# A minibinder for a peptidase A2 domain

The target, a peptidase A2 domain-containing protein from Bacteria candidate phyla: MKLLFPYESEKSHIFGTVKRPIVNVSFWSKKRKRWFNYMMIVDTGADYTLLPYSASEDLDVVLEKEAKEFRTFGIGGSETVYLIQNFKIKIGKIDLAIPVGFLSRDDIPPLLGRQECLNKFNLLFSNFVTSFDSVINQATKRKK

The starting 64-residue minibinder: MIRVSAFADDDGTVYVFIYVEDENGKNVTYEEEFTIEFDDDDGSDVELIEKAEEIAKEKLKKLR

Here is the predicted structure of the unmutated complex.
Amino acid sequence: MKLLFPYESEKSHIFGTVKRPIVNVSFWSKKRKRWFNYMMIVDTGADYTLLPYSASEDLDVVLEKEAKEFRTFGIGGSETVYLIQNFKIKIGKIDLAIPVGFLSRDDIPPLLGRQECLNKFNLLFSNFVTSFDSVINQATKRKK
Amino acid sequence: MIRVSAFADDDGTVYVFIYVEDENGKNVTYEEEFTIEFDDDDGSDVELIEKAEEIAKEKLKKLR
């Protein structure tokens, strides 16, 4: 299965307006029994998916009970991350269970990372379009 | 503020998201997501996304 996402225009302090590889991803809230959609920057430099703290409130996740806390290093230095494994998401018709890290701050955009997520696709960034091509899931999806 | 976002799969499905925020940009006052199924002959994936965005804009005119 192949998914095609036009880039989204965003403000940039340096360049005025830029077009970014942003994609729609739905996250399942077990407690609220509904999907929450986030527009996420595709970040091949991120080991795993990162959400701002406020997303834990949206999804009704009790981080101190449900997540494992650790420190990690990124472009902005070290910070505390609350990690939940096997978080249920969907991208179009493709269902995944991915690790999701919640940050203790809200000043970063949602970032879609590699573990159990981007690594399952052939990615193409061309002509202001991001293409996700799932080469692995077709055989698995057929058997399930 | 009104935002429309759409993406396509290779089965002719376009996924559409509409968000309306209050004047402060703090709260979503209206949201809708839906899909549109297109036939193989209806165009390229980019053209289908454009068609779906036009449909979303027409729905928004009926709201305000």

The site spans the target's N-terminal stretch from M1 to E10, nearby strand residues N24, N37 and M39, and a loop bearing G92 and K93. The binder's first strand pairs with the target's backbone at L4, while its helix rests against the target's L4 and P6. All structures and binding effects here are computed and still await testing in the laboratory.

## The binder's sheet and helix

The first variant combines N27I, E31L and V46I, and predicted affinity increases. The new isoleucines, I27 and I46, reach the target's M39 and V129 respectively, while L31 gives up a salt bridge to the target's R34. Added nonpolar contact may outweigh that loss, though no swap is tested alone. This becomes the current lead.

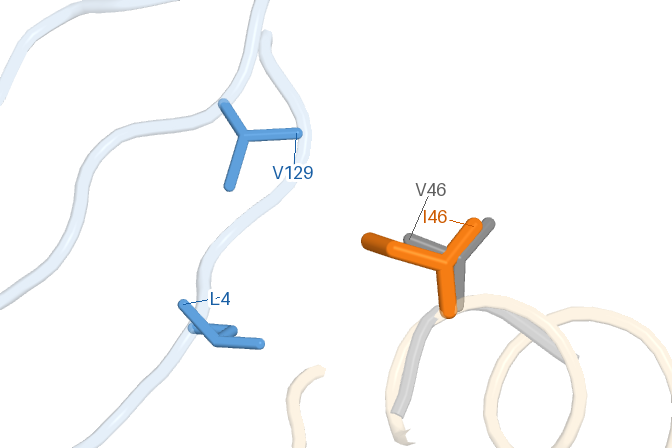
V46I beside the target's L4 and V129, with the old side chain gray, the new one orange and target residues blue. Only one of the repeated predictions is pictured each time, with dashes for its possible hydrogen bonds; the description keeps to bonds found in a majority of the models.

With F7Y and Y30E added, predicted binding is stronger. Y7 keeps the ring's contacts with the target's F5, N24 and G92 and gains a hydrogen bond to the G92 backbone, plausibly through its hydroxyl. E30 replaces aromatic packing against the target's N37 with hydrogen bonds to that residue. Either could help, and both pass into the current lead.

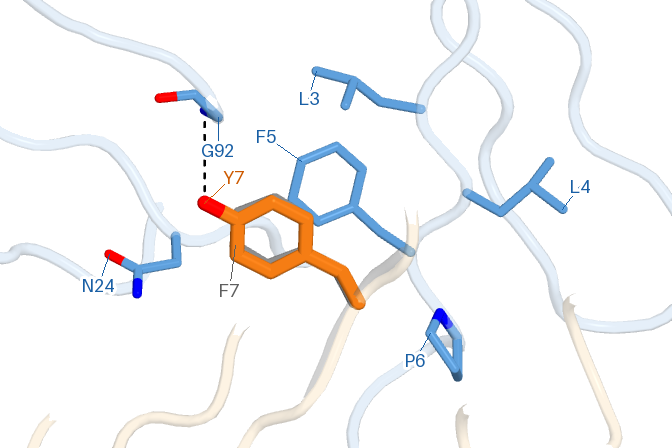
F7Y among the target's F5, N24 and G92.

## The loops at binder positions 10 and 26

Swapping in D10E and K59L makes predicted affinity fall. E10 preserves aspartate's contacts with the target's M1 and K2, and helix position 59 stays off the target, so the contacts offer no explanation.

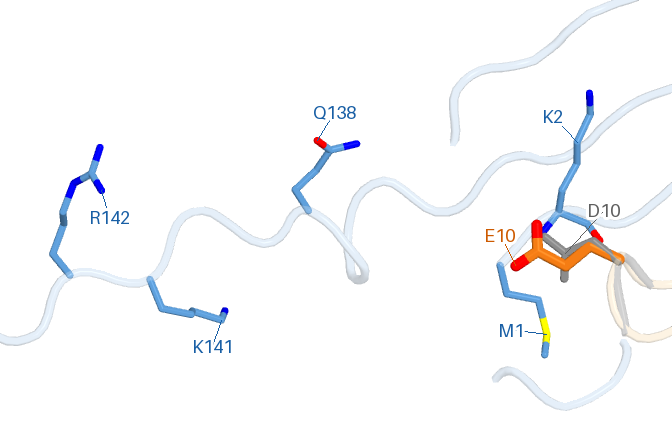
D10E near the target's M1 and K2.

A variant with A6G and K26R is predicted to bind far more weakly. R26 retains the hydrogen bond to the target's S54, but the binder shifts, and its Y7 loses both the target's N24 and the bond to G92. Glycine may loosen the first strand.

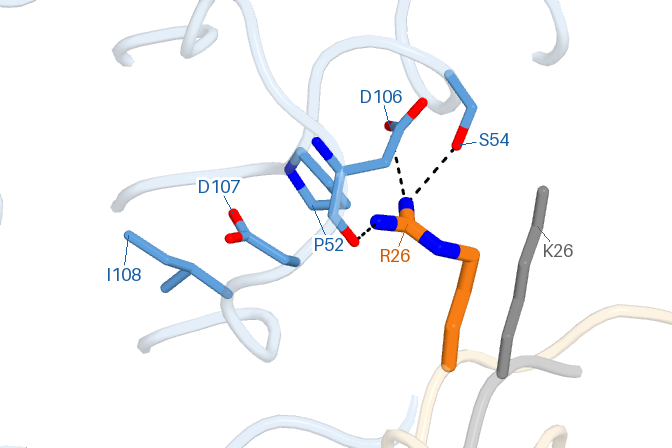
K26R near the target's P52, S54 and D106.

K26L with D39Q also underperforms in silico, by a wide margin. Leucine's side chain cannot replace the lysine's hydrogen bond to the target's S54, a possible cause. Binder position 39 has no lasting target contact either way.

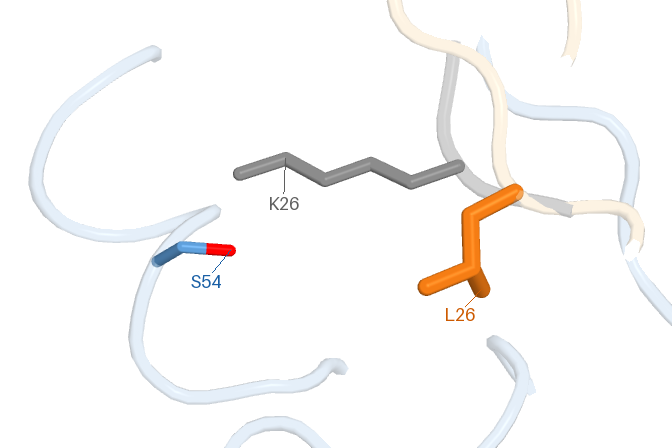
K26L beside the target's S54.

## Around the target's L4 and P6

Under V20L, F38I and D45V, predicted affinity decreases sharply. V45 keeps the target's L4 and adds V129, yet the binder's Y7 and Y15 lose interactions with the target's G92. Positions 20 and 38 lie off the interface, so altered packing within the binder may be responsible.

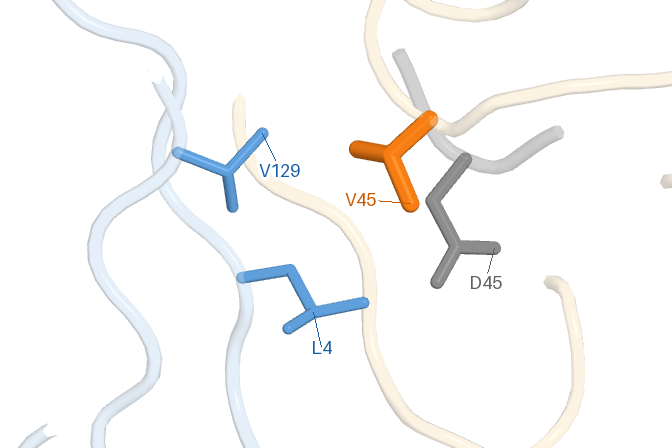
D45V near the target's L4 and V129, with the old binder overlaid on the new pose.

When D45V is paired with K26R, predicted binding is weaker. Valine meets the target's L4 as aspartate does, while R26 only grazes the target's S54. The missing hydrogen bond may contribute.

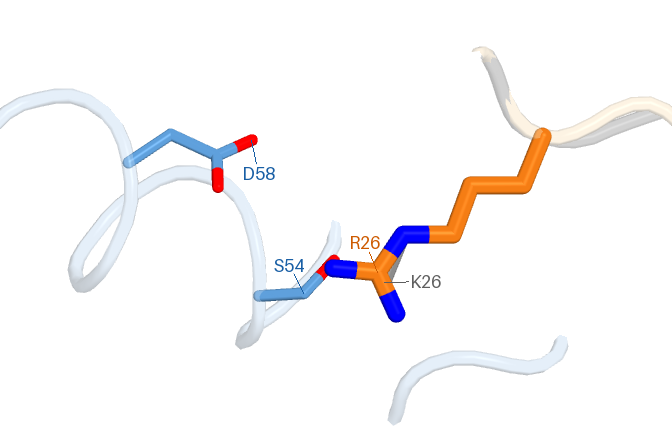
K26R near the target's S54 and D58.

Combining A8L, D10E and K26R brings a steep fall in predicted affinity. L8 adds side-chain contact with the target's L4, but E10 stops packing against the target's K2 and R26 leaves S54. The binder's Y7 also loses its bond to the target's G92, and the extra nonpolar contact apparently cannot compensate.

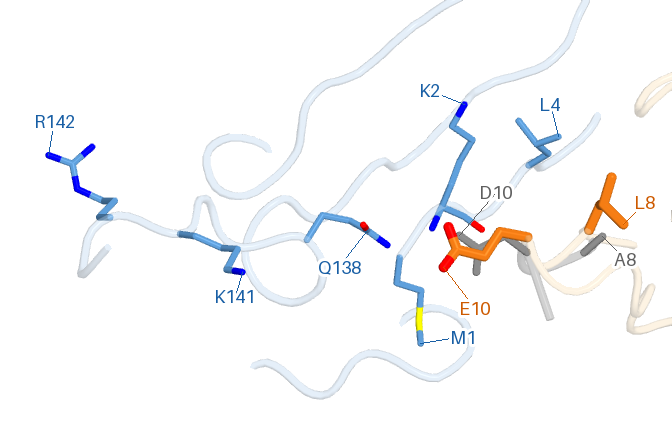
D10E and A8L near the target's M1, K2 and L4.

The K26R and I49V variant underperforms in silico. The bond to the target's S54 and the contact with its P6 both survive, leaving the cause unclear, though the smaller valine may cover the proline less fully.

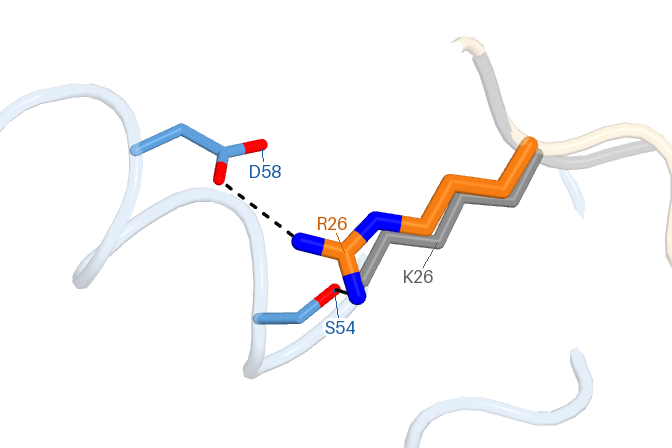
This variant's K26R with the target's S54 and D58.

Pairing I49V with D10E gives much weaker predicted binding. Both residues keep their partners, so again the contacts do not account for the result. Even swaps that preserve charge or nonpolar character can evidently carry a cost.

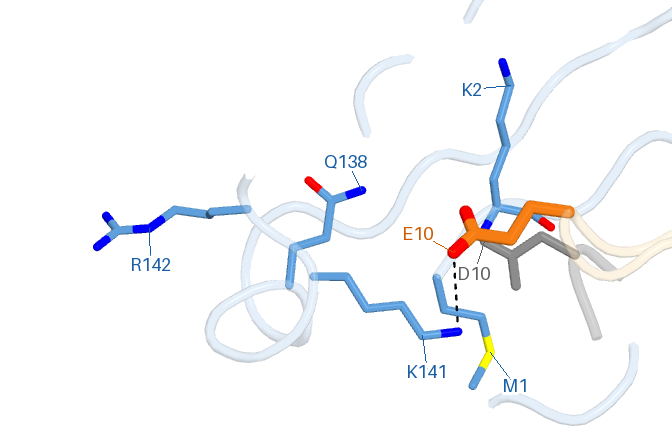
D10E alongside the target's M1, K2 and R142.

## The paired strands

With A6G, A8L and T29A together, predicted affinity falls a long way. G6 brushes the target's L4, F5 and P6, and L8 lies against L4, while position 29 remains clear of the target. The binder's Y7 moves toward the target's L3, losing N24 and the G92 bond.

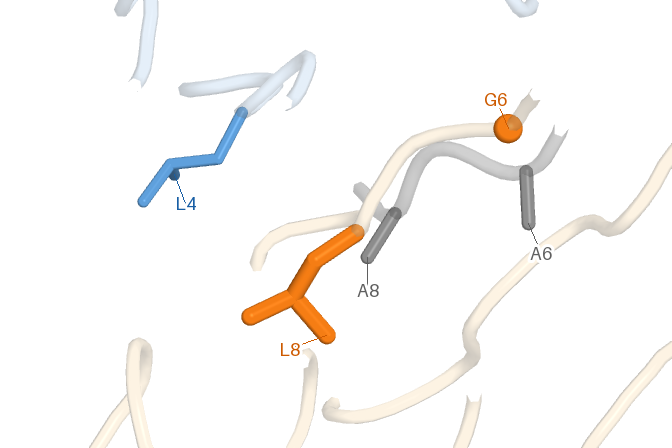
A8L and A6G beside the target's L4.

A8L and T29A without the glycine are predicted to bind more weakly than the current lead. L8 keeps only the backbone pairing with the target's L4, and the binder's D9 loses its salt bridge to the target's K93. The setback is smaller and Y7 holds its contacts, which implicates A6G in the previous variant's extra loss.

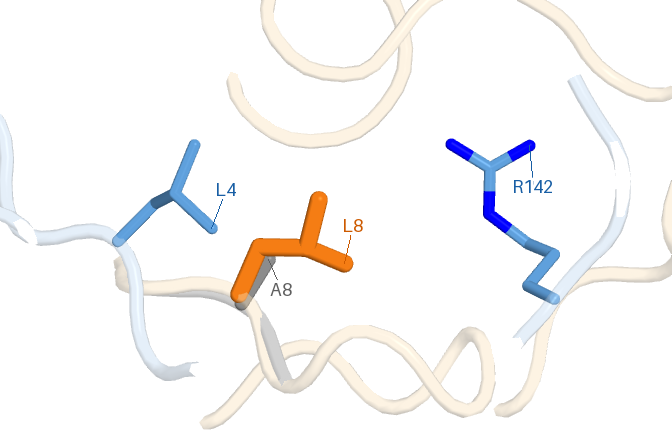
A8L near the target's L4 and R142.

For A6G with D39S, predicted affinity decreases greatly. S39 stays away from the target, and Y7 slips as it does in every variant containing G6. Alanine barely reaches the target's P6, so its value probably lies in steadying the strand.

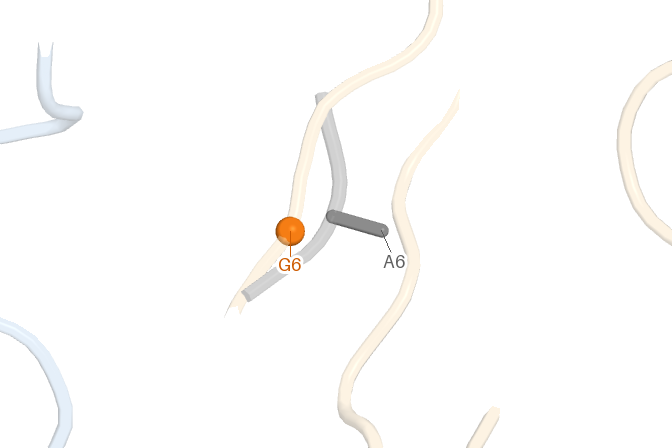
A6G, with no target residue close enough to draw.

## The aromatic and charged side chains

Y7L plus D39Y heavily underperforms in silico. L7 contacts the target's L3 and F5 but abandons N24 and G92, and Y39 merely skims the target's K143. Leucine has neither the reach nor the hydroxyl that seem to suit this spot.

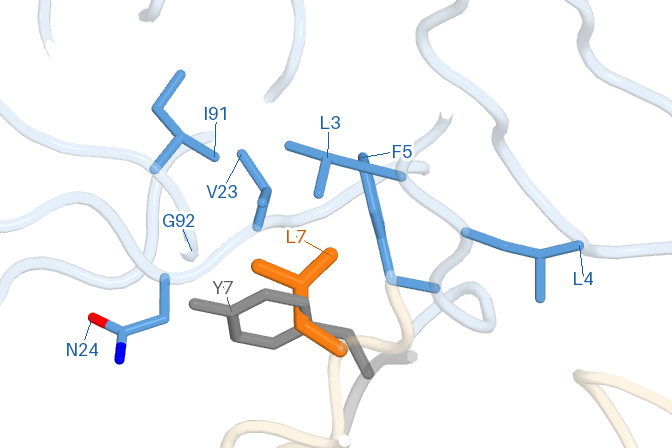
Y7L among the target's L3, F5, N24 and G92.

Y7L, F17K and E33V together make predicted binding far weaker. L7 again misses the target's G92, and the pose changes. K17 trades the ring's contacts with the target's N37 and M39 for a hydrogen bond to N24, while V33 forfeits a bond to N37. Any of these could contribute.

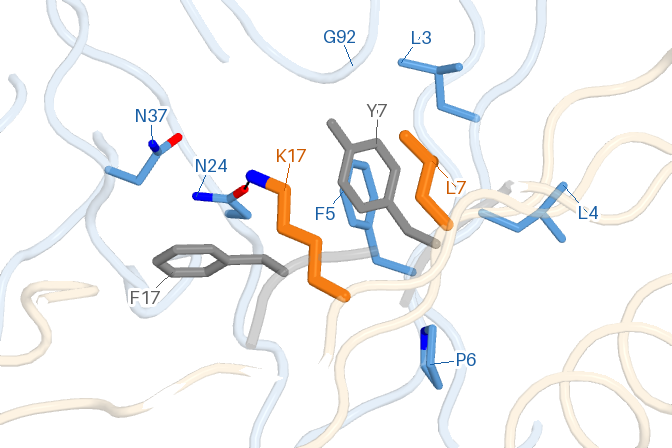
Y7L and F17K near the target's F5, N24, N37 and G92.

After D9K, G12S and E30V, predicted affinity falls steeply, and the complex cannot be modelled reliably. K9 puts a positive charge where aspartate pairs with the target's K93, and valine's side chain cannot bond to the target's N37 as glutamate's can. Both are plausible causes, but the new contacts are unknown.

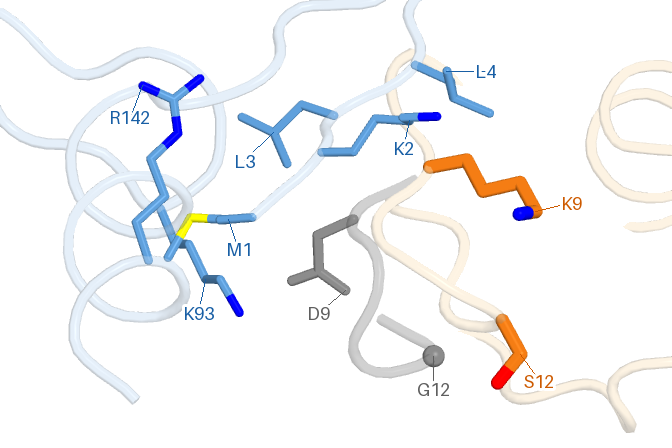
D9K and G12S near the target's K2 and K93.

With R3Q and S5Q, predicted affinity decreases. Q5 still touches the target's M39, but Q3 loses arginine's salt bridges to the target's E8 and E10 and its bond to the S9 backbone. This acidic patch appears to prefer a positive partner.

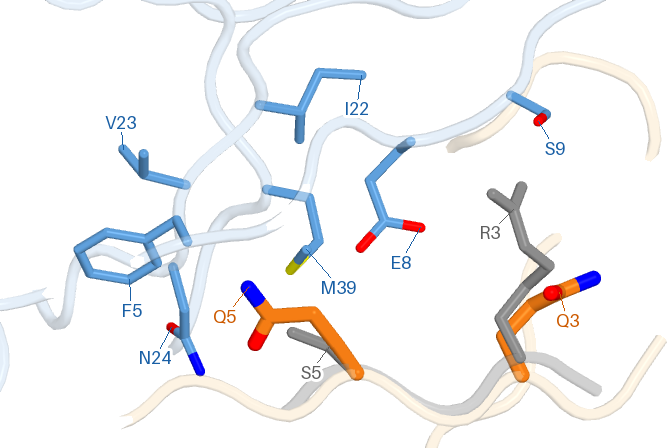
S5Q and R3Q near the target's E8, S9 and M39.

## The whole interface

The best design is the second variant, carrying F7Y, N27I, Y30E, E31L and V46I: MIRVSAYADDDGTVYVFIYVEDENGKIVTELEEFTIEFDDDDGSDIELIEKAEEIAKEKLKKLR

It is predicted to bind far more tightly than the starting design, with a confidently modelled interface, although I27 and I46 no longer make steady target contact.

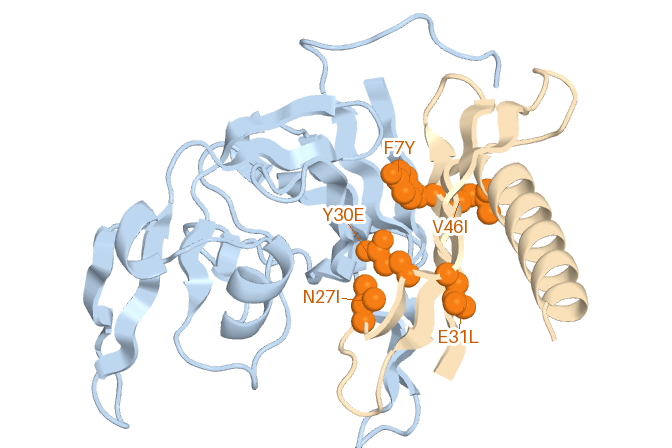
The final complex, with the target pale blue, the binder pale orange and side chains that differ from the start as orange spheres.

## What this target wants

The predictions favor a firm first strand, with the binder's A8 and D10 bonded to the backbone of the target's L4 and K2. At position 7 they favor tyrosine, whose ring lies among the target's F5, N24 and G92 and which also bonds to the G92 backbone.

Around this center, the favored binder offers a positive R3 to the target's E8 and E10, a negative D9 to K93, and a hydrogen-bonding K26 to S54. Its glutamates at 30 and 33 bond to the target's N37, its aromatic F17 and Y19 cover M39, and its I49 rests on P6.

The predictions argue against glycine at binder position 6, leucine at 7 or 8, and removing or reversing the paired charges. Even D10E, K26R and I49V appear only in variants with weaker predicted binding. Because the swaps come in groups, most of these preferences remain inferences.